Side-chain substitutions in an antibody Fv directed at a putative pterin-4-alpha-carbinolamine dehydratase

A surface crowded with carboxylates is difficult to bind, because each one that is buried gives up water and needs a compensating partner. The site considered here, on a putative pterin-4-alpha-carbinolamine dehydratase from Flavobacteriaceae, posed this problem across strands, loops and helices. All structures and outcomes were computed, and none was measured.

Target sequence: MTLLTQDAIEKKLLRFPDWEYYENAIHVEFEFDNFKDCFSAMSRIAFECEAQNHHPNWTNVYNILTISLSTHSANGVTEKDFKLAEAIETIVEVQE

Starting Fv: VH: DVQLQESGPSLVKPSQTLSLTCSVTGDFVANRYWSWIRKFPGNRLEYMGYVSLSGRAVYNPSLKSRISITRDTSKNQYYLDLNSVTTEDTATYYCANFSGRYWGQGTLVTVSA VL: DIVLTQSPATLSVTPGNSVSLSCRASQSVGRKLHWYQQKSHESPRLLIKYASTRRSGIPSRFRGRGRGTRFRLSINSVETEDFGMYFCQQRYTKPRTFGGGTKLEIK

Predicted structure:
Amino acid sequence: MTLLTQDAIEKKLLRFPDWEYYENAIHVEFEFDNFKDCFSAMSRIAFECEAQNHHPNWTNVYNILTISLSTHSANGVTEKDFKLAEAIETIVEVQE
Amino acid sequence: DVQLQESGPSLVKPSQTLSLTCSVTGDFVANRYWSWIRKFPGNRLEYMGYVSLSGRAVYNPSLKSRISITRDTSKNQYYLDLNSVTTEDTATYYCANFSGRYWGQGTLVTVSA
Amino acid sequence: DIVLTQSPATLSVTPGNSVSLSCRASQSVGRKLHWYQQKSHESPRLLIKYASTRRSGIPSRFRGRGRGTRFRLSINSVETEDFGMYFCQQRYTKPRTFGGGTKLEIK
């Protein structure tokens, strides 16, 4: 798995404008209308994580979901992180 | 639930720094991403930038050399500083959370000699 | 920057009639297109997320459609409280950008 440089990450983030790179990971915040919508999105994201065999560090407080993605075996951000980020964005936009 | 209120001067002279405060009630500034947006005369809206959970800010490239967005979690506030203003910076300034769900009422800032 | 072109600039309608507002993007934004309403002397109010999802509490007479470069906001049976400005916003790429707005006014 190929570790992405910071320049490559920042270029990819132009297509993920709500995500940012810091602390060796890419991060995002999603706000849902209520807890049920947030948890439903998390459930659908969880199935995608299993399908890709790639899992986030994430936190949910009520209707807020924060997500951090990195590839621990590569000690940084790889294409796997952006593949999962794209699927997450698709899941959130369909439900919303 | 969550309420935002802009405060700061209504008149700023050219070349000075425009400084605004957003006071937040109903949630903690540390728990969300927060934005500044402005509306020019003629109804054009511009997204200025935001500050994230880490306290890092991301700016509209058109403003990057002049803008600073910061926060103070102990005061439950976040801030806009816009340097070297011109009359083109005359606008109504809004604070808002990142999702756009909550907005302040807006404050008109006029830049005039 | 992605340019969003809204048309018409002004739309006059008699309450009870239906309208459709247009937003066109200079390049594809997928479904990352959102709609705001702003009444006189008020802050913007988020209506529609991700092209078609109404925010909780938004009346069902508001309906968003579209994908890619062409989006529409429909308001069935316009009510007097609906008059004001409507803006689209893309969140597909940095920076987030807004359309120039459509003013919905009484005929």
């Amino acid at each position: 798995m190929t570790l992405l440089t910071q320049d490559a990450i920042e270029k990819k983030l132009l297509r993920f404008p709500d995500w940012e790179y810091y602390e060796n990971a890419i991060h995002v915040e999603f706000e849902f209308d209520n807890f049920k919508d947030c948890f439903s999105a998390m459930s659908r994201i969880a199935f995608e994580c299993e399908a890709q065999n790639h899992h986030p560090n994430w936190t949910n407080v009520y209707n807020i979901l924060t997500i951090s993605l990195s590839t621990h075996s590569a000690n940084g951000v790889t294409e796997k992180d952006f593949k999962l980020a794209e699927a997450i964005e698709t899941i959130v936009e369909v439900q919303e | 639930d969550v309420q935002l209120q802009e405060s700061g001067p209504s008149l700023v002279k050219p070349s000075q720094t425009l400084s605004l405060t957003c006071s937040v009630t109903g949630d903690f500034v540390a728990n969300r991403y927060w934005s500044w947006i402005r509306k020019f005369p003629g109804n054009r809206l511009e997204y200025m930038g935001y500050v994230s959970l880490s306290g890092r800010a991301v700016y509209n490239p058109s403003l990057k050399s002049r803008i600073s967005i910061t926060r103070d979690t102990s005061k439950n506030q976040y801030y806009l500083d816009l340097n070297s203003v011109t009359t083109e910076d005359t606008a109504t300034y809004y604070c808002a959370n990142f999702s756009g769900r909550y907005w302040g009422q807006g404050t008109l800032v006029t830049v005039s000699a | 920057d992605i340019v969003l072109t809204q048309s018409p600039a002004t739309l006059s309608v008699t309450p009870g009639n239906s309208v459709s507002l247009s937003c066109r993007a200079s390049q594809s934004v997928g479904r990352k297109l959102h709609w705001y309403q702003q009444k006189s002397h008020e802050s913007p109010r988020l209506l529609i997320k991700y092209a078609s999802t109404r925010r909780s509490g938004i009346p069902s007479r508001f309906r968003g459609r579209g994908r890619g470069t062409r989006f529409r906001l429909s308001i069935n049976s316009v009510e007097t409280e609906d008059f004001g400005m409507y803006f689209c916003q893309q969140r597909y790429t940095k920076p987030r950008t807004f359309g120039g707005g459509t003013k919905l006014e009484i005929k």

Numbering runs sequentially along each chain. Heavy- and light-chain residues carry the prefixes H: and L:, and target residues carry none. Each trial was compared with the reference, the best design up to that point.

1. H:L53Y replaced a CDR-H2 leucine lying against Thr66, and H:S99F a CDR-H3 serine hydrogen-bonded to Glu31. With these substitutions, the binder was predicted to hold the target less firmly. The pose shifted, taking H:Tyr53 to Tyr21 and Tyr22 and H:Phe99 to Asp18, while H:Arg32 lost its salt bridge with Glu31. The bulky rings may have been incompatible with the original seating.

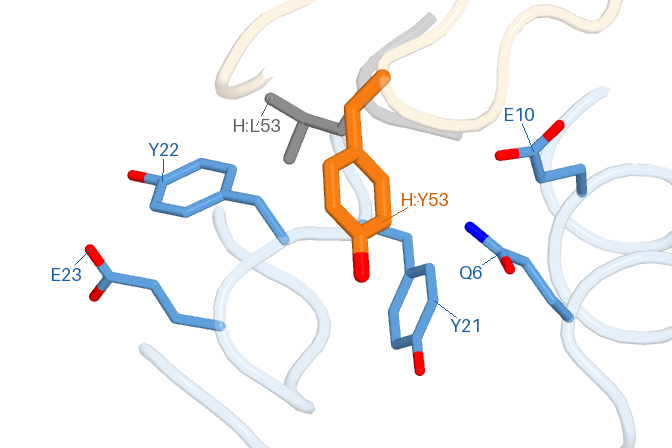
H:L53Y near Tyr21 and Tyr22, with the old binder overlaid on the new pose; old side chains are gray, new ones orange and target residues blue. Throughout, dashed lines are the polar contacts of just the one model drawn; the description keeps to bonds found in a majority of the models.

2. L:R31H changed a CDR-L1 arginine resting on Glu93, and L:R96N a CDR-L3 arginine paired with Asp18. The predicted grip was thereby loosened. L:His31 hydrogen-bonded to Glu93, but L:Asn96 only grazed Pro17 and Asp18. Although L:Arg91 took over the salt bridge, removing two positive charges probably suited this acidic surface poorly.

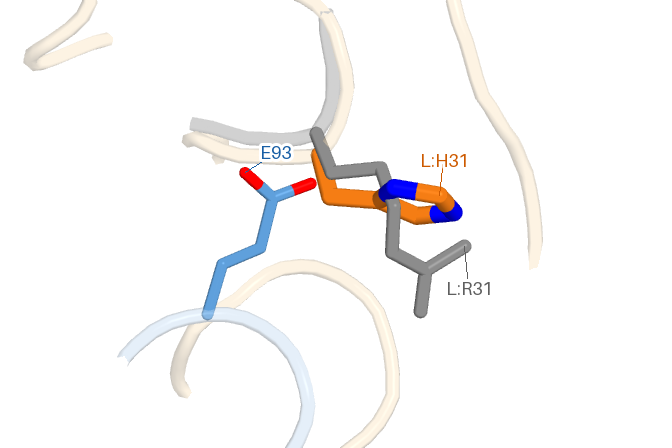
L:R31H beside Glu93.

3. H:F98L altered a CDR-H3 ring lying on Asp18, and L:R54Y a CDR-L2 arginine in marginal contact with Asp33. The binder bearing them was expected to stick about as well as the reference. Each new residue reproduced its predecessor's contact, suggesting that Asp18 had no particular need of an aromatic neighbour.

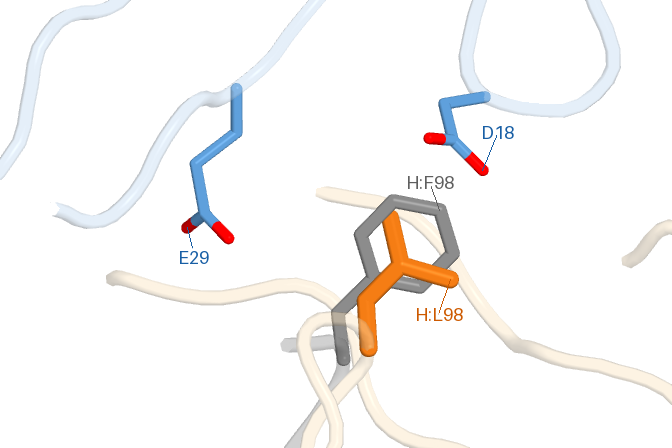
H:F98L with Asp18 and Glu29.

4. H:R101N replaced a CDR-H3 arginine that formed a salt bridge with Glu31 and hydrogen bonds to the backbone of Phe32 and Asp33. L:Y92F removed a hydroxyl bonded to Arg15. The modelled binder held the target less firmly. L:Phe92 still lay against Arg15, while H:Asn101 bonded only to Glu31, presumably lacking the reach and charge to maintain the arginine's network.

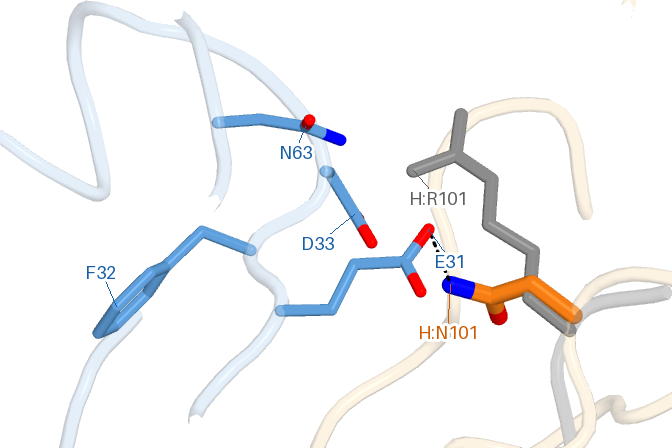
H:R101N with Glu31, Phe32 and Asp33.

5. H:S54A changed a serine lying against Tyr22, and L:T53R a threonine bonded to the backbone of Glu96. The computed grip stayed about as it was. H:Ala54 kept the Tyr22 contact, and L:Arg53 paired with Glu96 and bonded to the backbone of Val92 and Gln95. Such contacts with a probably mobile chain terminus may have been worth little.

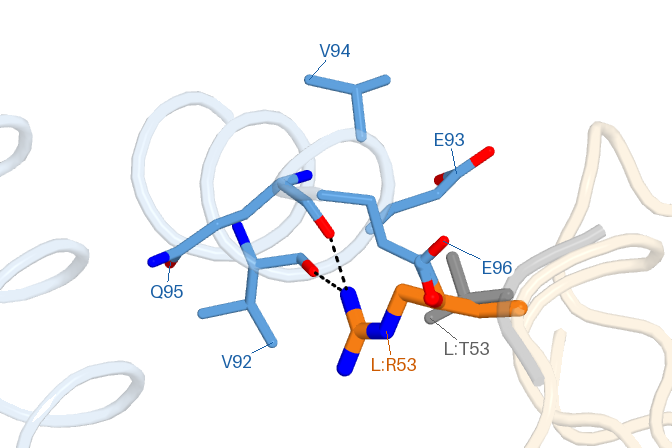
L:T53R with Val92, Gln95 and Glu96.

6. H:Y50P replaced a tyrosine that skimmed Pro17 to Glu20, and L:R31Y the arginine on Glu93. This binder was predicted to stick about as well as the reference. H:Pro50 merely brushed Glu20, and L:Tyr31 rested on Glu93. The apparent tolerance of a neutral residue at L:31 pointed, indirectly, to L:R96N as the costlier change in trial 2.

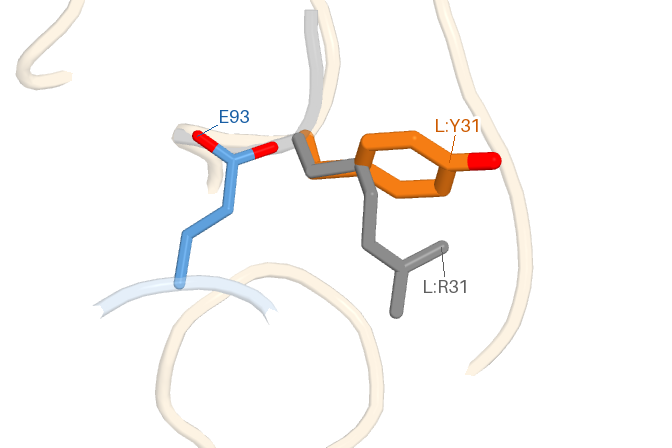
L:R31Y beside Glu93.

7. H:F98K replaced the ring on Asp18, and L:T53N the threonine bonded to Glu96. With these substitutions, the binder was predicted to hold the target more firmly, and it became the reference. H:Lys98 lay against Asp18, while L:Asn53 bonded to the Glu93 backbone and touched Gln95. A positive charge beside Asp18 plausibly helped, although no salt bridge was seen and neither substitution was tested alone.

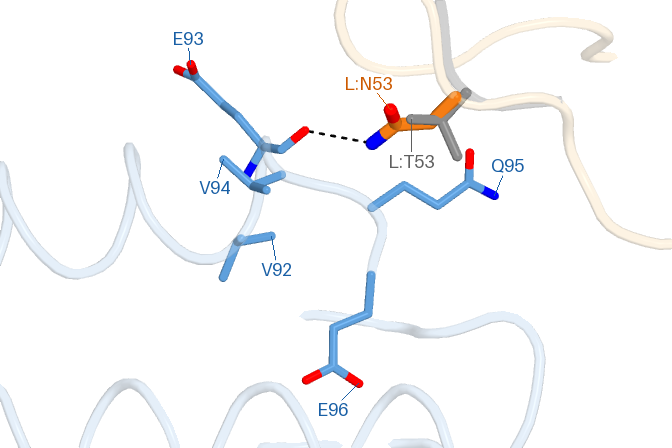
L:T53N with Glu93, Gln95 and Glu96.

8. H:Y102S changed a tyrosine at the fringe of Glu31, and L:K49Y a framework lysine paired with Asp33. The predicted grip was essentially unchanged. H:Ser102 made no lasting contact, and L:Tyr49 hydrogen-bonded to Asp33. H:Arg101 moved its salt bridge from Glu31 to Asp33, perhaps compensating for the lysine.

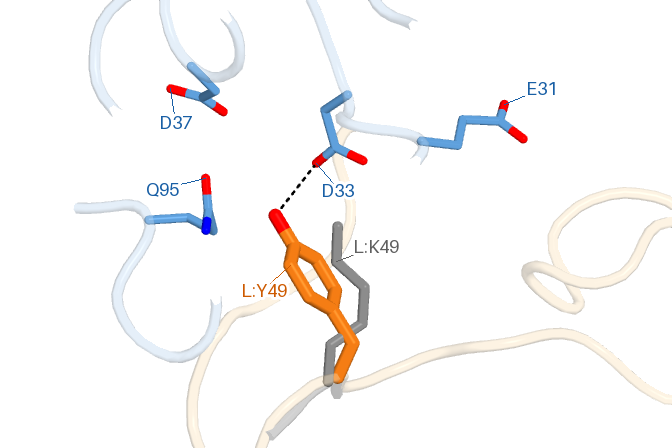
L:K49Y with Glu31 and Asp33.

9. H:Y33T replaced a CDR-H1 tyrosine that bonded to Glu20 and, through its backbone, to Glu29. L:K94R replaced a CDR-L3 lysine lying on Leu14 and Pro17. The binder bearing them was expected to stick better than the reference, which it succeeded. H:Thr33 gave up Glu20 but added a side-chain bond to Glu29, and L:Arg94 reached the Trp19 backbone. Either new hydrogen bond could have accounted for the gain.

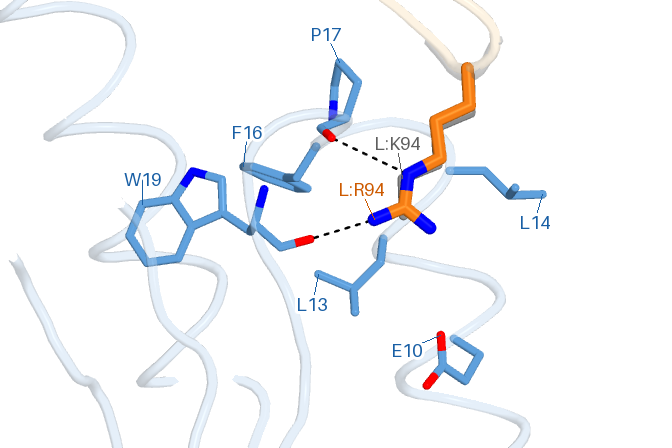
L:K94R with Leu14, Pro17 and Trp19.

10. H:R32L and H:R101E removed the two arginines paired with Glu31. The modelled binder held the target far less firmly. H:Leu32 lay against Glu31 and Ile64, while H:Glu101 brought a negative charge close to Glu31 and Asp33. Repulsion in place of two salt bridges was the likely cause.

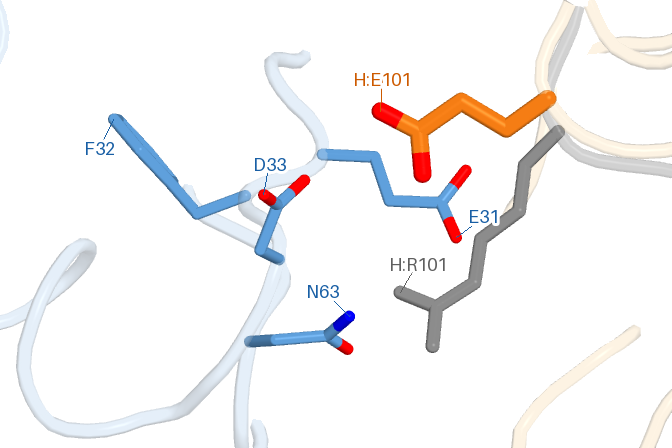
H:R101E with Glu31 and Asp33.

11. H:S54A again changed the serine on Tyr22, now with L:R54Q at an arginine bordering Asp33 and Gln95. The computed grip was left much as before. H:Ala54 retained its contact, and L:Gln54 bonded to Gln95 through its own backbone. As in trials 3 and 5, neither original side chain appeared essential.

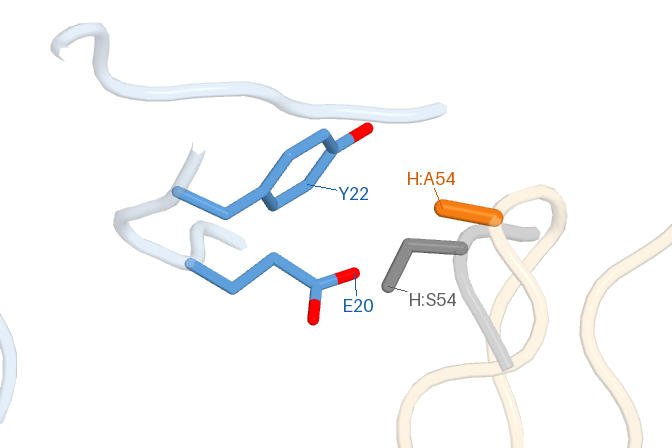
H:S54A with Glu20 and Tyr22.

12. H:R56T replaced a CDR-H2 arginine lying on Tyr22, and L:Y50E a CDR-L2 tyrosine covering Val92 and Glu93. This binder was predicted to stick far worse than the reference. H:Thr56 lost Tyr22 and scarcely reached Glu20. L:Glu50 lost Val92 and placed like charge beside Glu93, so lost packing and repulsion probably both contributed.

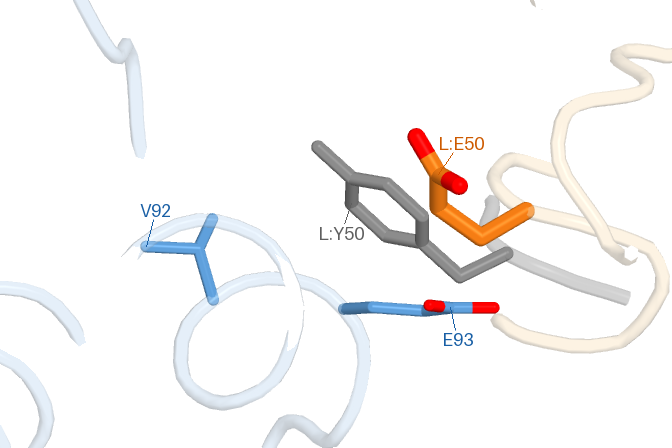
L:Y50E with Val92 and Glu93.

13. H:S52N changed a serine hydrogen-bonded to Glu20, and L:Y50V the tyrosine on Val92 and Glu93. With these substitutions, the binder was predicted to hold the target far less firmly. H:Asn52 preserved the bond, but L:Val50 touched only Glu93, and L:Ser56 released Asp33. Since no charge was introduced, the missing ring seemed the likelier explanation.

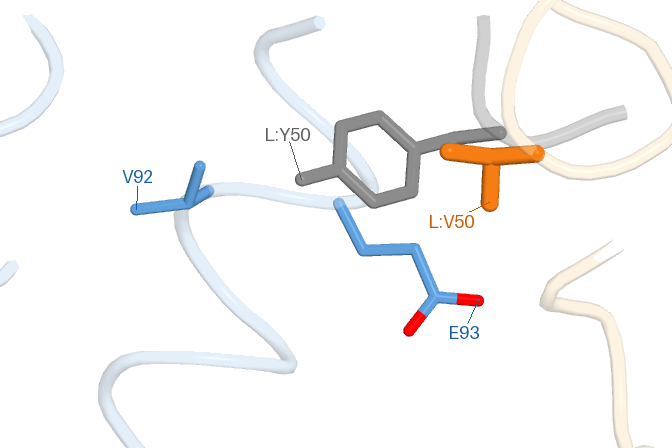
L:Y50V with Val92 and Glu93.

14. H:T33Y restored tyrosine in place of the threonine bonded to Glu29, and H:S52H replaced the serine bonded to Glu20. The predicted grip was thereby loosened. H:Tyr33 simply lay against Glu29, and H:His52 against Glu20 and Tyr22. Covering these carboxylates without hydrogen-bonding to them was probably unfavourable.

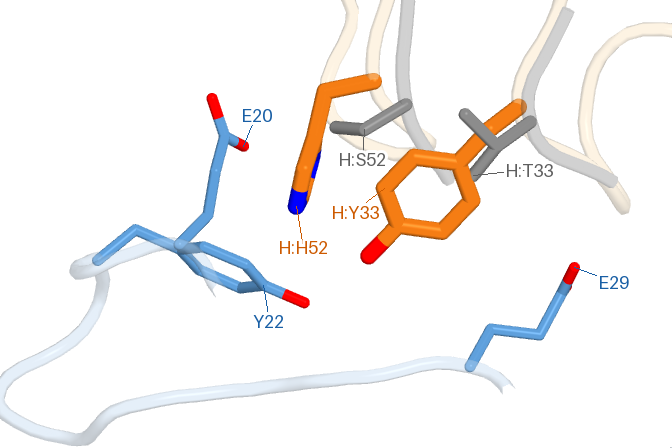
H:T33Y and H:S52H with Glu20, Tyr22 and Glu29.

15. H:R56Q replaced the arginine on Tyr22, and L:Y50M the tyrosine on Val92 and Glu93. The binder bearing them was expected to stick far worse than the reference. H:Gln56 kept Tyr22, whereas L:Met50 reached only Glu93. All three replacements of L:Tyr50 had lost Val92, which implicated that contact, although each was accompanied by a heavy-chain change.

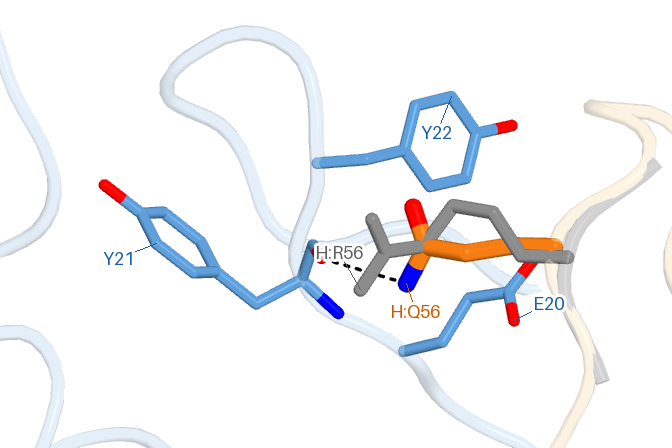
H:R56Q with Glu20, Tyr21 and Tyr22.

16. H:R32Y and H:S99D replaced an arginine and a serine that both bonded to Glu31. The modelled binder held the target less firmly. H:Tyr32 lay on Ile64, H:Asp99 set its carboxylate near Glu31, and L:Lys49 lost its salt bridge with Asp33. As in trials 1 and 10, depriving Glu31 of partners appeared costly.

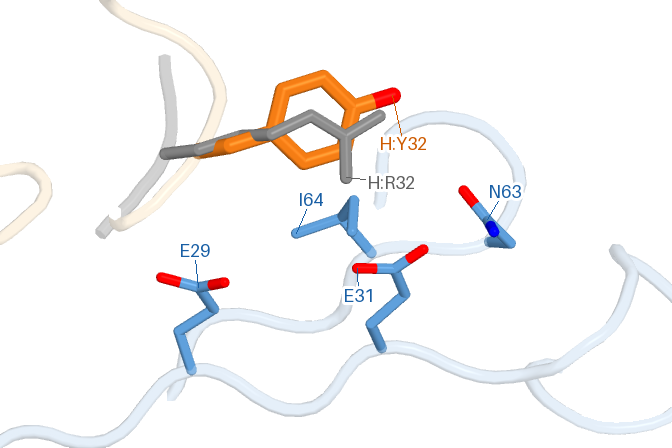
H:R32Y with Glu31 and Ile64.

17. H:A57S in CDR-H2 and L:P95N in CDR-L3 changed residues with no persistent target contact. The predicted grip was thereby tightened, and this design became the reference. Neither new residue engaged the target, but H:Arg56 left Tyr22 to pair with Glu20, and H:Lys98 formed salt bridges with Asp18 and Glu29. Meanwhile, L:Thr93 and L:Arg94 lost their bonds to the Leu14 backbone. The effect was presumably indirect, perhaps through loop conformation.

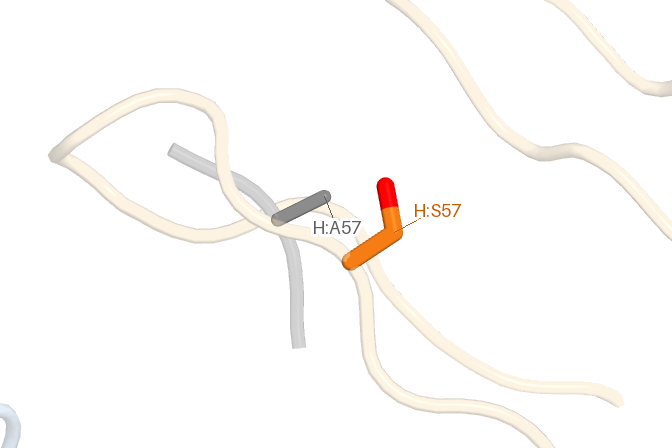
H:A57S, with no target residue near enough to be drawn.

18. L:Y92F changed a tyrosine now only grazing Pro17, and L:R94K reverted the arginine lying on that proline. This binder was predicted to stick about as well as the reference. L:Phe92 remained peripheral and L:Lys94 kept the Pro17 contact, so neither the hydroxyl nor the guanidinium seemed necessary in this setting.

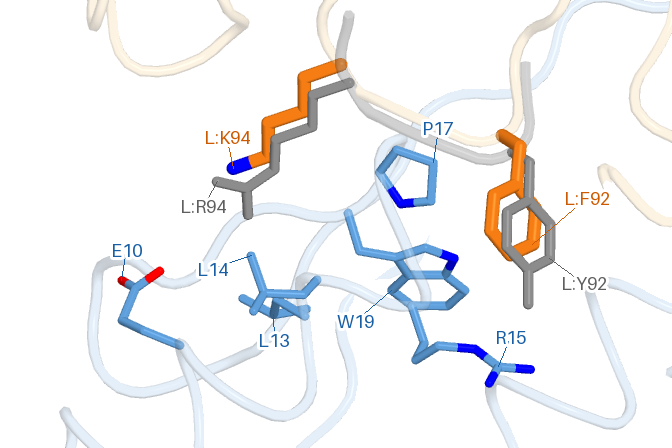
L:Y92F and L:R94K with Leu14, Pro17 and Trp19.

The best design overall was that of trial 17, carrying H:Y33T, H:A57S, H:F98K, L:T53N, L:K94R and L:P95N. Its interface was modelled with confidence, and it was predicted to bind far better than the starting Fv.

Final Fv: VH: DVQLQESGPSLVKPSQTLSLTCSVTGDFVANRTWSWIRKFPGNRLEYMGYVSLSGRSVYNPSLKSRISITRDTSKNQYYLDLNSVTTEDTATYYCANKSGRYWGQGTLVTVSA VL: DIVLTQSPATLSVTPGNSVSLSCRASQSVGRKLHWYQQKSHESPRLLIKYASNRRSGIPSRFRGRGRGTRFRLSINSVETEDFGMYFCQQRYTRNRTFGGGTKLEIK

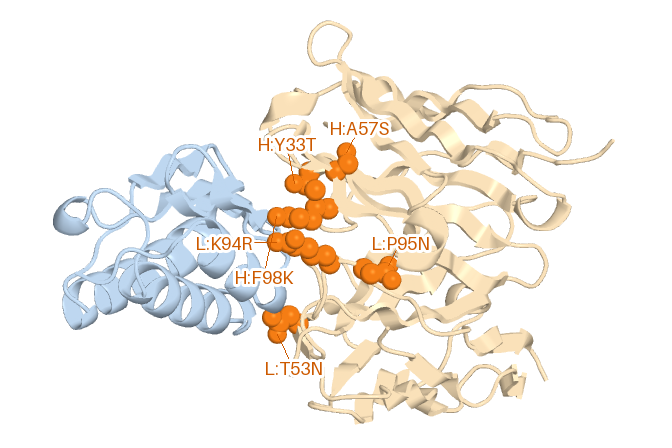
The final complex, with the target pale blue, the binder pale orange and side chains differing from the start as orange spheres.

Because substitutions came in pairs, the preferences of individual positions remained inferences. The predictions favoured long cationic side chains facing the target's carboxylates: H:Arg32 and H:Arg101 at Glu31, H:Lys98 and L:Arg96 around Asp18, and H:Arg56 at Glu10 and Glu20. L:Lys32 paired with Glu89 and Glu93 but was never varied. Small hydroxyl residues suited H:33, H:52 and H:99, beside Glu29, Glu20 and Glu31, and tyrosine suited L:50, over Val92 and Glu93. H:54, L:31, L:49 and L:54 were more permissive. The predictions argued against acidic residues near Glu31, Asp33 or Glu93, rings in place of the small hydrogen-bond donors, and any loss of the tyrosine covering Val92.